Client: The target is a peptidoglycan domain protein from Bacteroidota.

Target sequence: MANFSKAIDLILKNEGGYQAHPNDKGNYNSKGQLVGTKYGISAKTLEGWKAYPVTTIDMQNLSITEAKEIYFKYYWLRIQGNSIQDQDNAELIFDHSVNAGVGGASKLVQKVLNGFGASLSVDGEIGSQTLHVLNVTNQNRFFDAFKKARVSYYISISGGSNSVFAKGWIKRVLDFEKKK

Starting minibinder: MSRRAQREADRREIRRLAQLLYDASSLPPGERERAYREIRERFRDFFLRYKAFFGSPVSDARIGDMAKAIVDATKGLEDAQFAYVLEALLGLLR

Here is the predicted structure of the unmutated complex.
Amino acid sequence: MANFSKAIDLILKNEGGYQAHPNDKGNYNSKGQLVGTKYGISAKTLEGWKAYPVTTIDMQNLSITEAKEIYFKYYWLRIQGNSIQDQDNAELIFDHSVNAGVGGASKLVQKVLNGFGASLSVDGEIGSQTLHVLNVTNQNRFFDAFKKARVSYYISISGGSNSVFAKGWIKRVLDFEKKK
Amino acid sequence: MSRRAQREADRREIRRLAQLLYDASSLPPGERERAYREIRERFRDFFLRYKAFFGSPVSDARIGDMAKAIVDATKGLEDAQFAYVLEALLGLLR
């Protein structure tokens, strides 16, 4: 079964500390105030966790331990990460869920598996049927297909506010490698 | 032309455009940058025609940005990584 501690280290290695760039929509709380992002945790994500609109000080004081708890509960558990057998595929799916949302990542998993001949509902929720099919499929084949599907995704959303980031996102995906 | 025949023709054209993009990396710097601009316009023209034939809500501006992203993201890629981009491009087609 996949290990969260290994997966989260990969995420945090690619996420920076505190930043408050005005053009990053994730830096604004629900009141439209620029408060920043830390460890890749957006202002609105931390607001949901704290149950109040967060301040710059709240964001700057976010500990790495609390950030890991947020990633675990809001992302890893929602993709059923503990029940995915292959570590590399769990990390690849987890990375996509953080960048593109849990629902979108789950739909992409289901679409890739359906491309292999499964008949899953593409509902954006990784349940027991999706997990079973994912865990019994050839893991190298899934890794390759999901990686390609992520590149297609980032190409397809290139434009407007995303155009400056698409190259970096595509390169990030291309750098994932399957470990034997 | 049937929709199946058009899909096959579109896949061939994407492979051709990807090959031109791959080959451009070997050109001298001045020629290479001109080739990248021309290939970007050919990707844009392809996706505009693809949109016209199959229908799509994607705006013409978005198609221009997609063409730019394809060219920019492939600069400096190793052969194995370029192969992933080719397969991703084919995955955009219906």

Consultant: Every structure and binding outcome here is a prediction from a modelled interface, not a measurement.

Client: What is your verdict on changing the binder's L to K at position 89?

Consultant: Strongly unfavourable; predicted binding falls sharply. L89, in helix 4, only grazes the target's I155, yet with lysine the binder has no reliable placement. A longer, charged side chain may fit poorly beside that hydrophobic residue. The starting design remains the current lead.

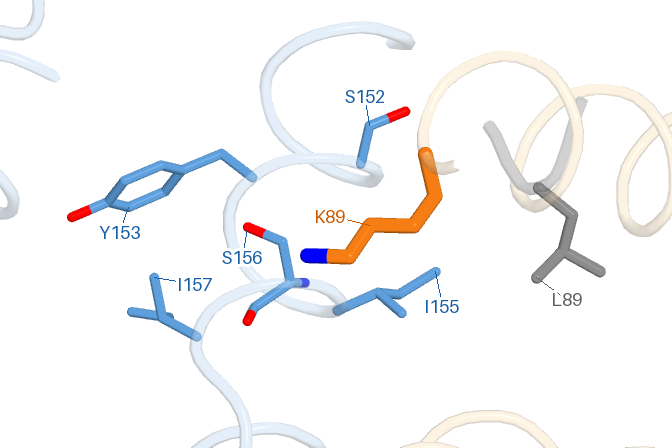
L to K at position 89, overlaid on the earlier design's pose near target S152, Y153, I155, S156 and I157, with the old side chain gray, the new one orange and target residues blue. These views use one predicted model apiece and draw its polar contacts as dashes; a bond that most other predictions lack is treated as absent in the text.

Client: Can I order D to E at position 72 with A to L at position 73 without losing binding?

Consultant: No, binding is predicted to drop steeply. In helix 3, D72 skims the target's K167 and A73 rests against its I170. The variant has no dependable bound structure. Leucine may overfill a space suited to alanine's methyl group, though the two changes cannot be separated.

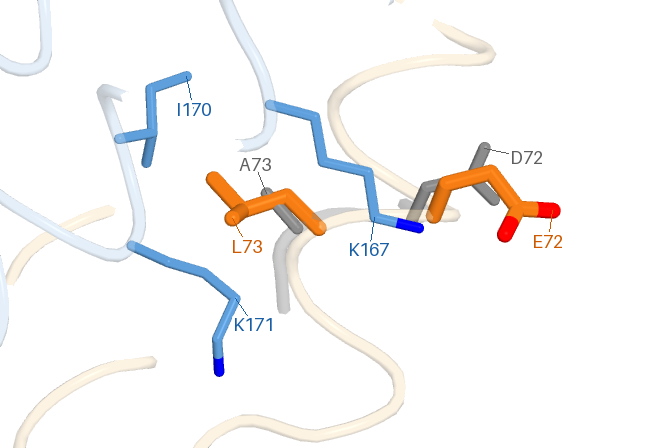
D to E at position 72 and A to L at position 73, near target K167, I170 and K171.

Client: Would S to R at position 25 with A to G at position 88 bind less well than the current lead?

Consultant: No, it is predicted to bind better. Position 25, in helix 1, makes no lasting target contact with either residue. In helix 4, G88 gives up alanine's packing against the target's V151 and S152 but keeps the backbone hydrogen bond to S152. Meanwhile, binder D65, L89 and L92 gain contacts with target S163, I155 and S156, respectively. Removing the methyl may let the helices settle closer, although neither change appears alone. Both carry forward.

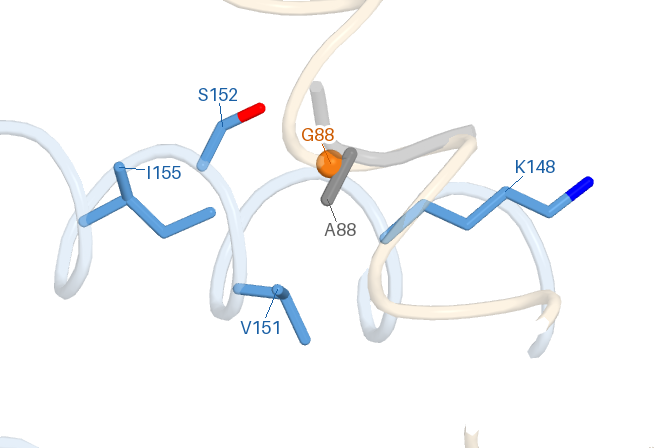
A to G at position 88, near target K148, V151, S152 and I155.

Client: Characterise the outcome of I to L at position 70 with D to E at position 72.

Consultant: Predicted binding is impaired. I70, in helix 3, sits against the target's I155, which leucine hardly reaches. Position 72 stays at the fringe of target K167, and a new contact between binder A73 and that lysine does not rescue the variant. Isoleucine's branching may fit better here, though E72 could share the blame. Neither change is kept.

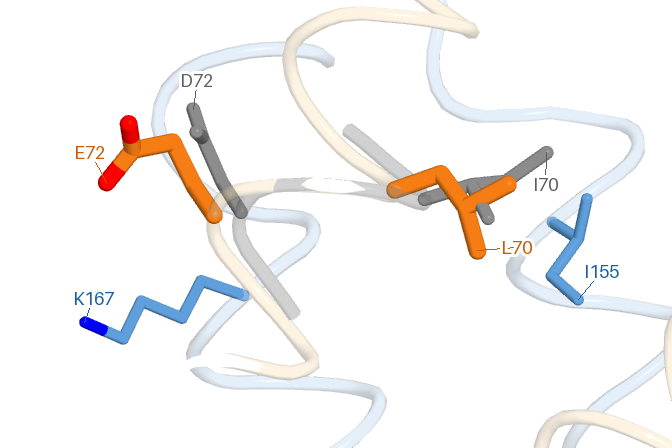
I to L at position 70 and D to E at position 72, near target I155 and K167.

Client: My supervisor asks whether D to E at position 72 with L to V at position 77 beats the current lead.

Consultant: No, it is a poorer binder in the predictions. E72, like aspartate, only brushes target K167, and loop position 77 contacts target L174 with either side chain. Shorter valine might cover L174 less fully, but the contacts do not explain the loss.

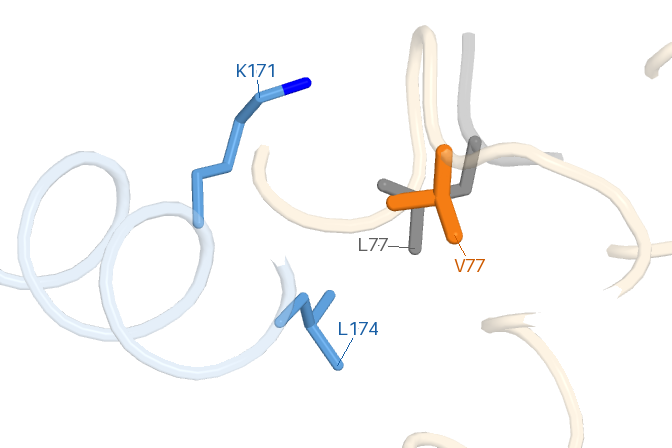
L to V at position 77, near target K171 and L174.

Client: Say we engineer in L to A at position 77. Gain, loss or no real change?

Consultant: A large predicted loss. Leucine lies against the target's L174, whereas the alanine variant finds no convincing binding position. Since this change stands alone, it suggests that the loop needs a hydrophobic side chain with enough reach, which also fits the valine result. L77 stays.

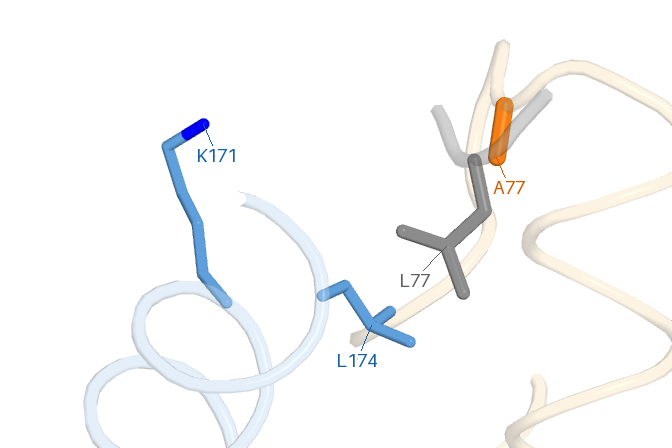
L to A at position 77, near target K171 and L174.

Client: What verdict would you give A to V at position 69?

Consultant: Favourable; predicted binding goes up. A69, in helix 3, scarcely reaches the target's S158 and A166. Valine nestles against both, and against S163 too. Its two extra methyl groups probably fill a shallow gap among these small residues. V69 joins R25 and G88 in the current lead.

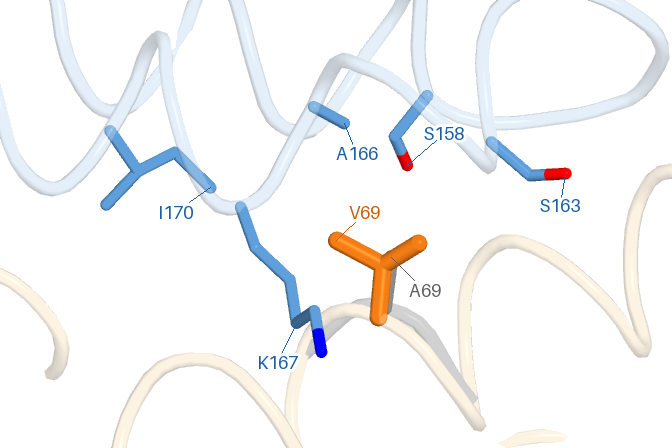
A to V at position 69, near target S158, S163, A166, K167 and I170.

Client: Can I order R to A at position 42 without worrying about binding?

Consultant: Yes, binding is expected to hold steady. This helix 2 position has no persistent target contact as arginine or alanine, which probably explains why removing the charge matters so little. With no clear gain, the current lead keeps R42.

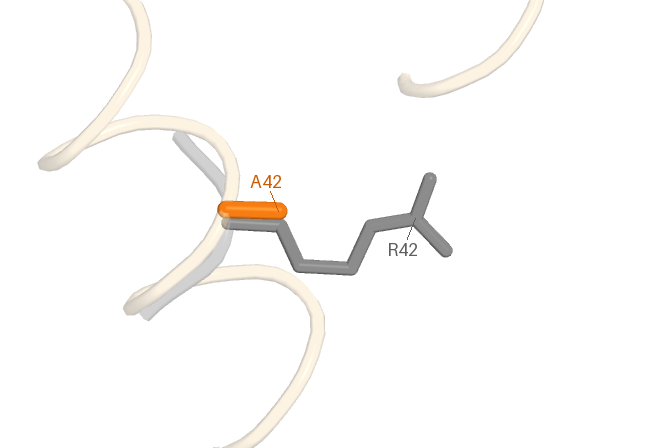
R to A at position 42, with no target residue close enough to draw.

Client: Would D to Y at position 65 with G to M at position 88 bind less well than the current lead?

Consultant: Yes, far less well, by prediction. D65, in helix 3, touches target G159 and S163 and hydrogen bonds to the backbone of G160, while G88 makes its backbone bond to target S152. The variant yields no trustworthy complex. Tyrosine may disrupt aspartate's fit against the glycine loop, and methionine may push helix 4 away. Either could be enough, and neither is kept.

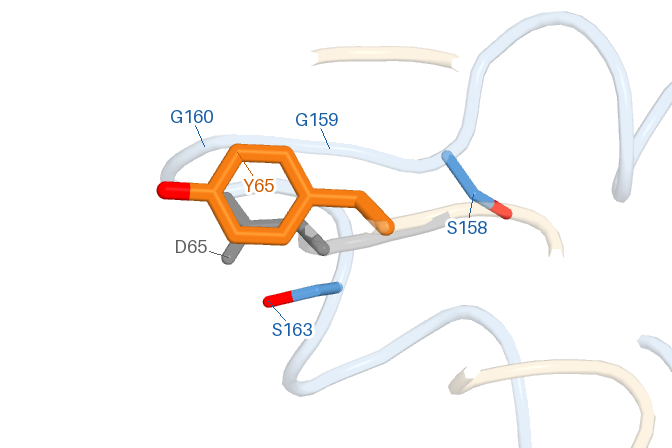
D to Y at position 65, near target S158, G159, G160 and S163.

Client: How would you characterise L to F at position 89?

Consultant: Severely impaired binding is the prediction. In the current lead, L89 leans on target I155; with phenylalanine, the binder cannot be placed with confidence. The ring is hydrophobic, so together with the lysine result this suggests limited room, beyond any problem with charge.

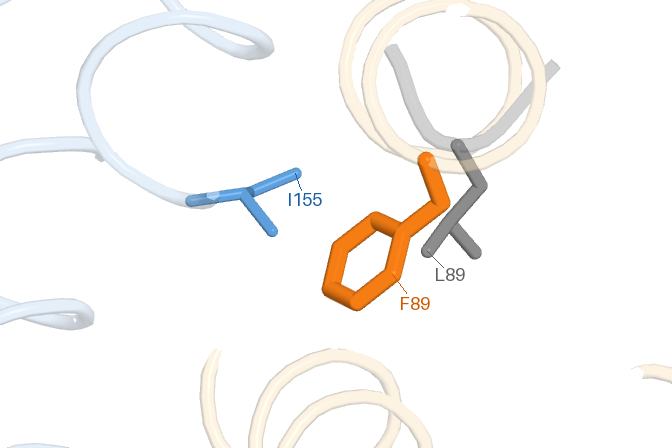
L to F at position 89, beside target I155.

Client: My supervisor also wants L to H at position 92 checked. Is it better than the current lead?

Consultant: No, it is predicted to be much poorer. L92, in helix 4, contacts target S156. Histidine keeps that contact and adds a backbone hydrogen bond to target S152, but binder M66 loses its own contact with S156. The rigid, polar ring may disturb nearby packing, though the contacts hardly account for so large a drop.

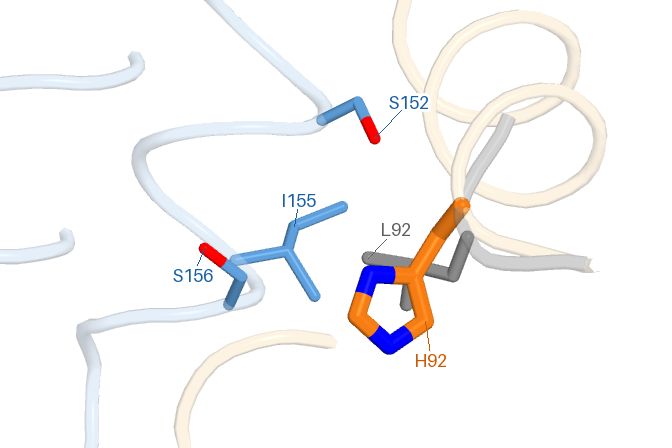
L to H at position 92, near target S152, I155 and S156.

Client: Suppose we combine M to R at position 66 with Y to H at position 84. Gain, loss or neither?

Consultant: A heavy loss in modelled binding. In helix 3, position 66 shifts from target S156 to I155, bringing a charged residue against a hydrophobic one. In helix 4, H84 retains tyrosine's contacts with target K147, K148 and L174, but loses both the packing and the hydrogen bond with D144, presumably because it is too short. Either change could drive the loss, and both are dropped.

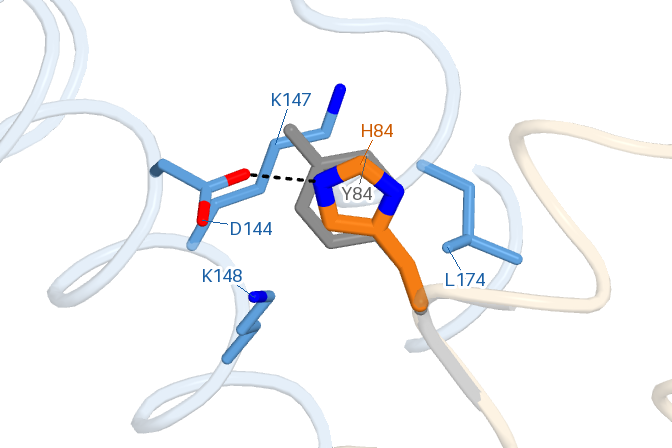
Y to H at position 84, near target D144, K147, K148 and L174.

Client: What is the verdict on M to S at position 66 with V to W at position 69?

Consultant: Very unfavourable; computed binding goes far down. S66 trades methionine's contact with target S156 for hydrogen bonds to S158 and the G159 backbone. W69 keeps target S158 and A166, leaves S163, and spreads onto I155, K167 and I170. Elsewhere, binder D65 loses target S163 and binder A73 loses target I170. Tryptophan may prop helix 3 out of position despite its new contacts, although losing methionine could also matter. The current lead stands.

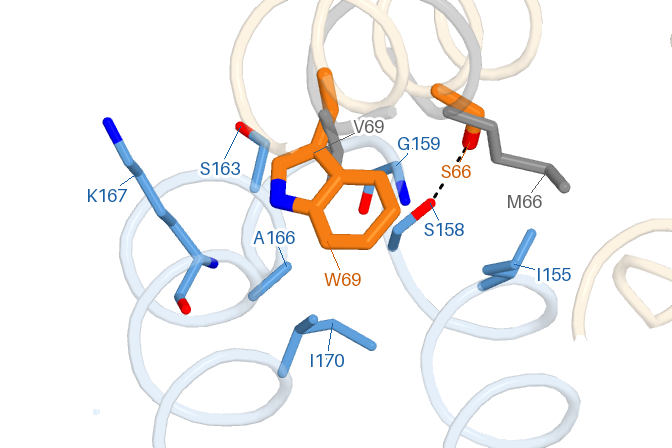
M to S at position 66 and V to W at position 69, near target I155, S158, G159, S163, A166, K167 and I170.

Client: Can I order I to A at position 70 and expect to keep binding?

Consultant: No, predicted binding drops. Alanine no longer holds isoleucine's contact with target I155, and binder M66 loses target S156. As the earlier leucine variant also suggests, this position seems to need the right reach and shape to cover I155.

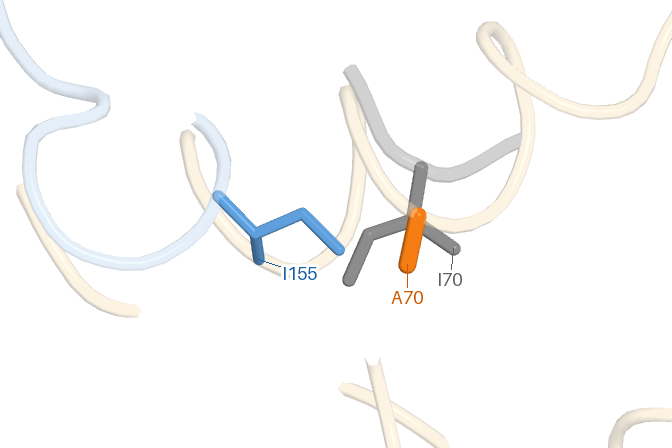
I to A at position 70, beside target I155.

Client: Would R to F at position 62 with L to T at position 89 bind less well than the current lead?

Consultant: No, it is expected to bind better. In helix 3, F62 keeps arginine's contact with target G159 and adds I157, a natural hydrophobic partner for the ring. T89 only grazes target I155, where leucine rests firmly, while binder M66 moves from target S156 onto I155. The ring may supply the gain, or smaller threonine may make room for methionine; no variant separates them. Both changes carry forward.

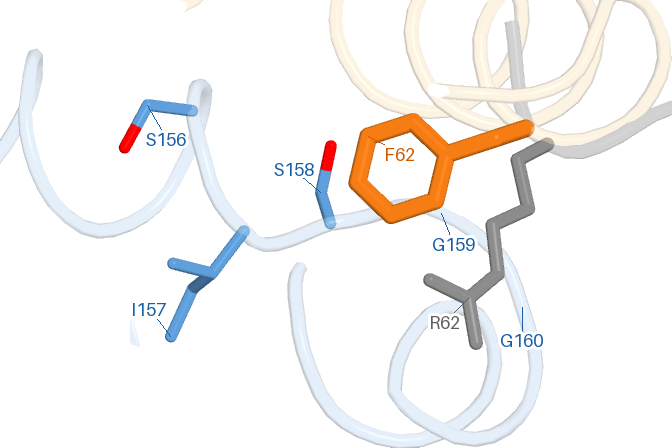
R to F at position 62, near target S156, I157, S158, G159 and G160.

Client: Which design is best overall?

Consultant: That variant, which has a confidently modelled interface and is predicted to bind far better than the start. It carries S to R at position 25, R to F at position 62, A to V at position 69, A to G at position 88 and L to T at position 89.

Final sequence: MSRRAQREADRREIRRLAQLLYDARSLPPGERERAYREIRERFRDFFLRYKAFFGSPVSDAFIGDMAKVIVDATKGLEDAQFAYVLEGTLGLLR

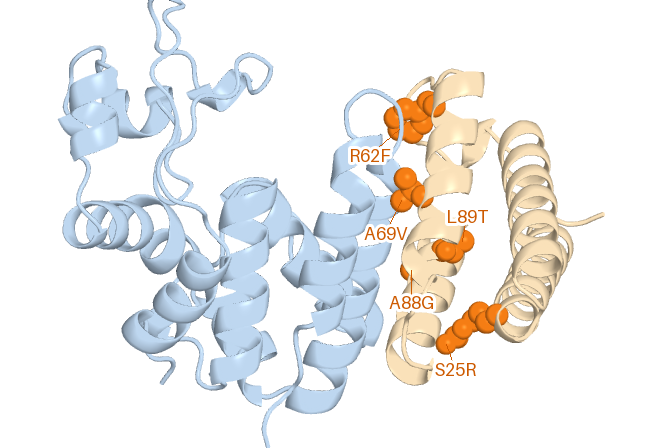
The final complex, with the target pale blue, the binder pale orange and side chains that differ from the start as orange spheres.

Client: What does this target want from a binder?

Consultant: The predictions favour closely fitted hydrophobic side chains along helix 3 and the following loop: F62 against target I157, M66 and I70 against I155, V69 among S158, S163 and A166, small A73 against I170, and L77 against K171 and L174. In helix 4, V85 also meets target L174, L92 covers I155 and S156, and E87 lies along K148.

They also favour keeping the hydrogen bonds from binder to target: D65 to the G160 backbone, Q81 to D175 and the L174 backbone, Y84 to D144, and the backbone of tiny G88 to S152.

They argue against trimming positions 70 or 77 to alanine, lysine or phenylalanine at 89, and histidine at 92. Bulky residues at 65, 69, 73 and 88, polar replacements at 66, glutamate at 72 and histidine at 84 also look risky, though that evidence comes from paired changes. Overall, the predictions favour filling small gaps while preserving the surrounding fit, since extra contacts or hydrogen bonds alone do not ensure a gain.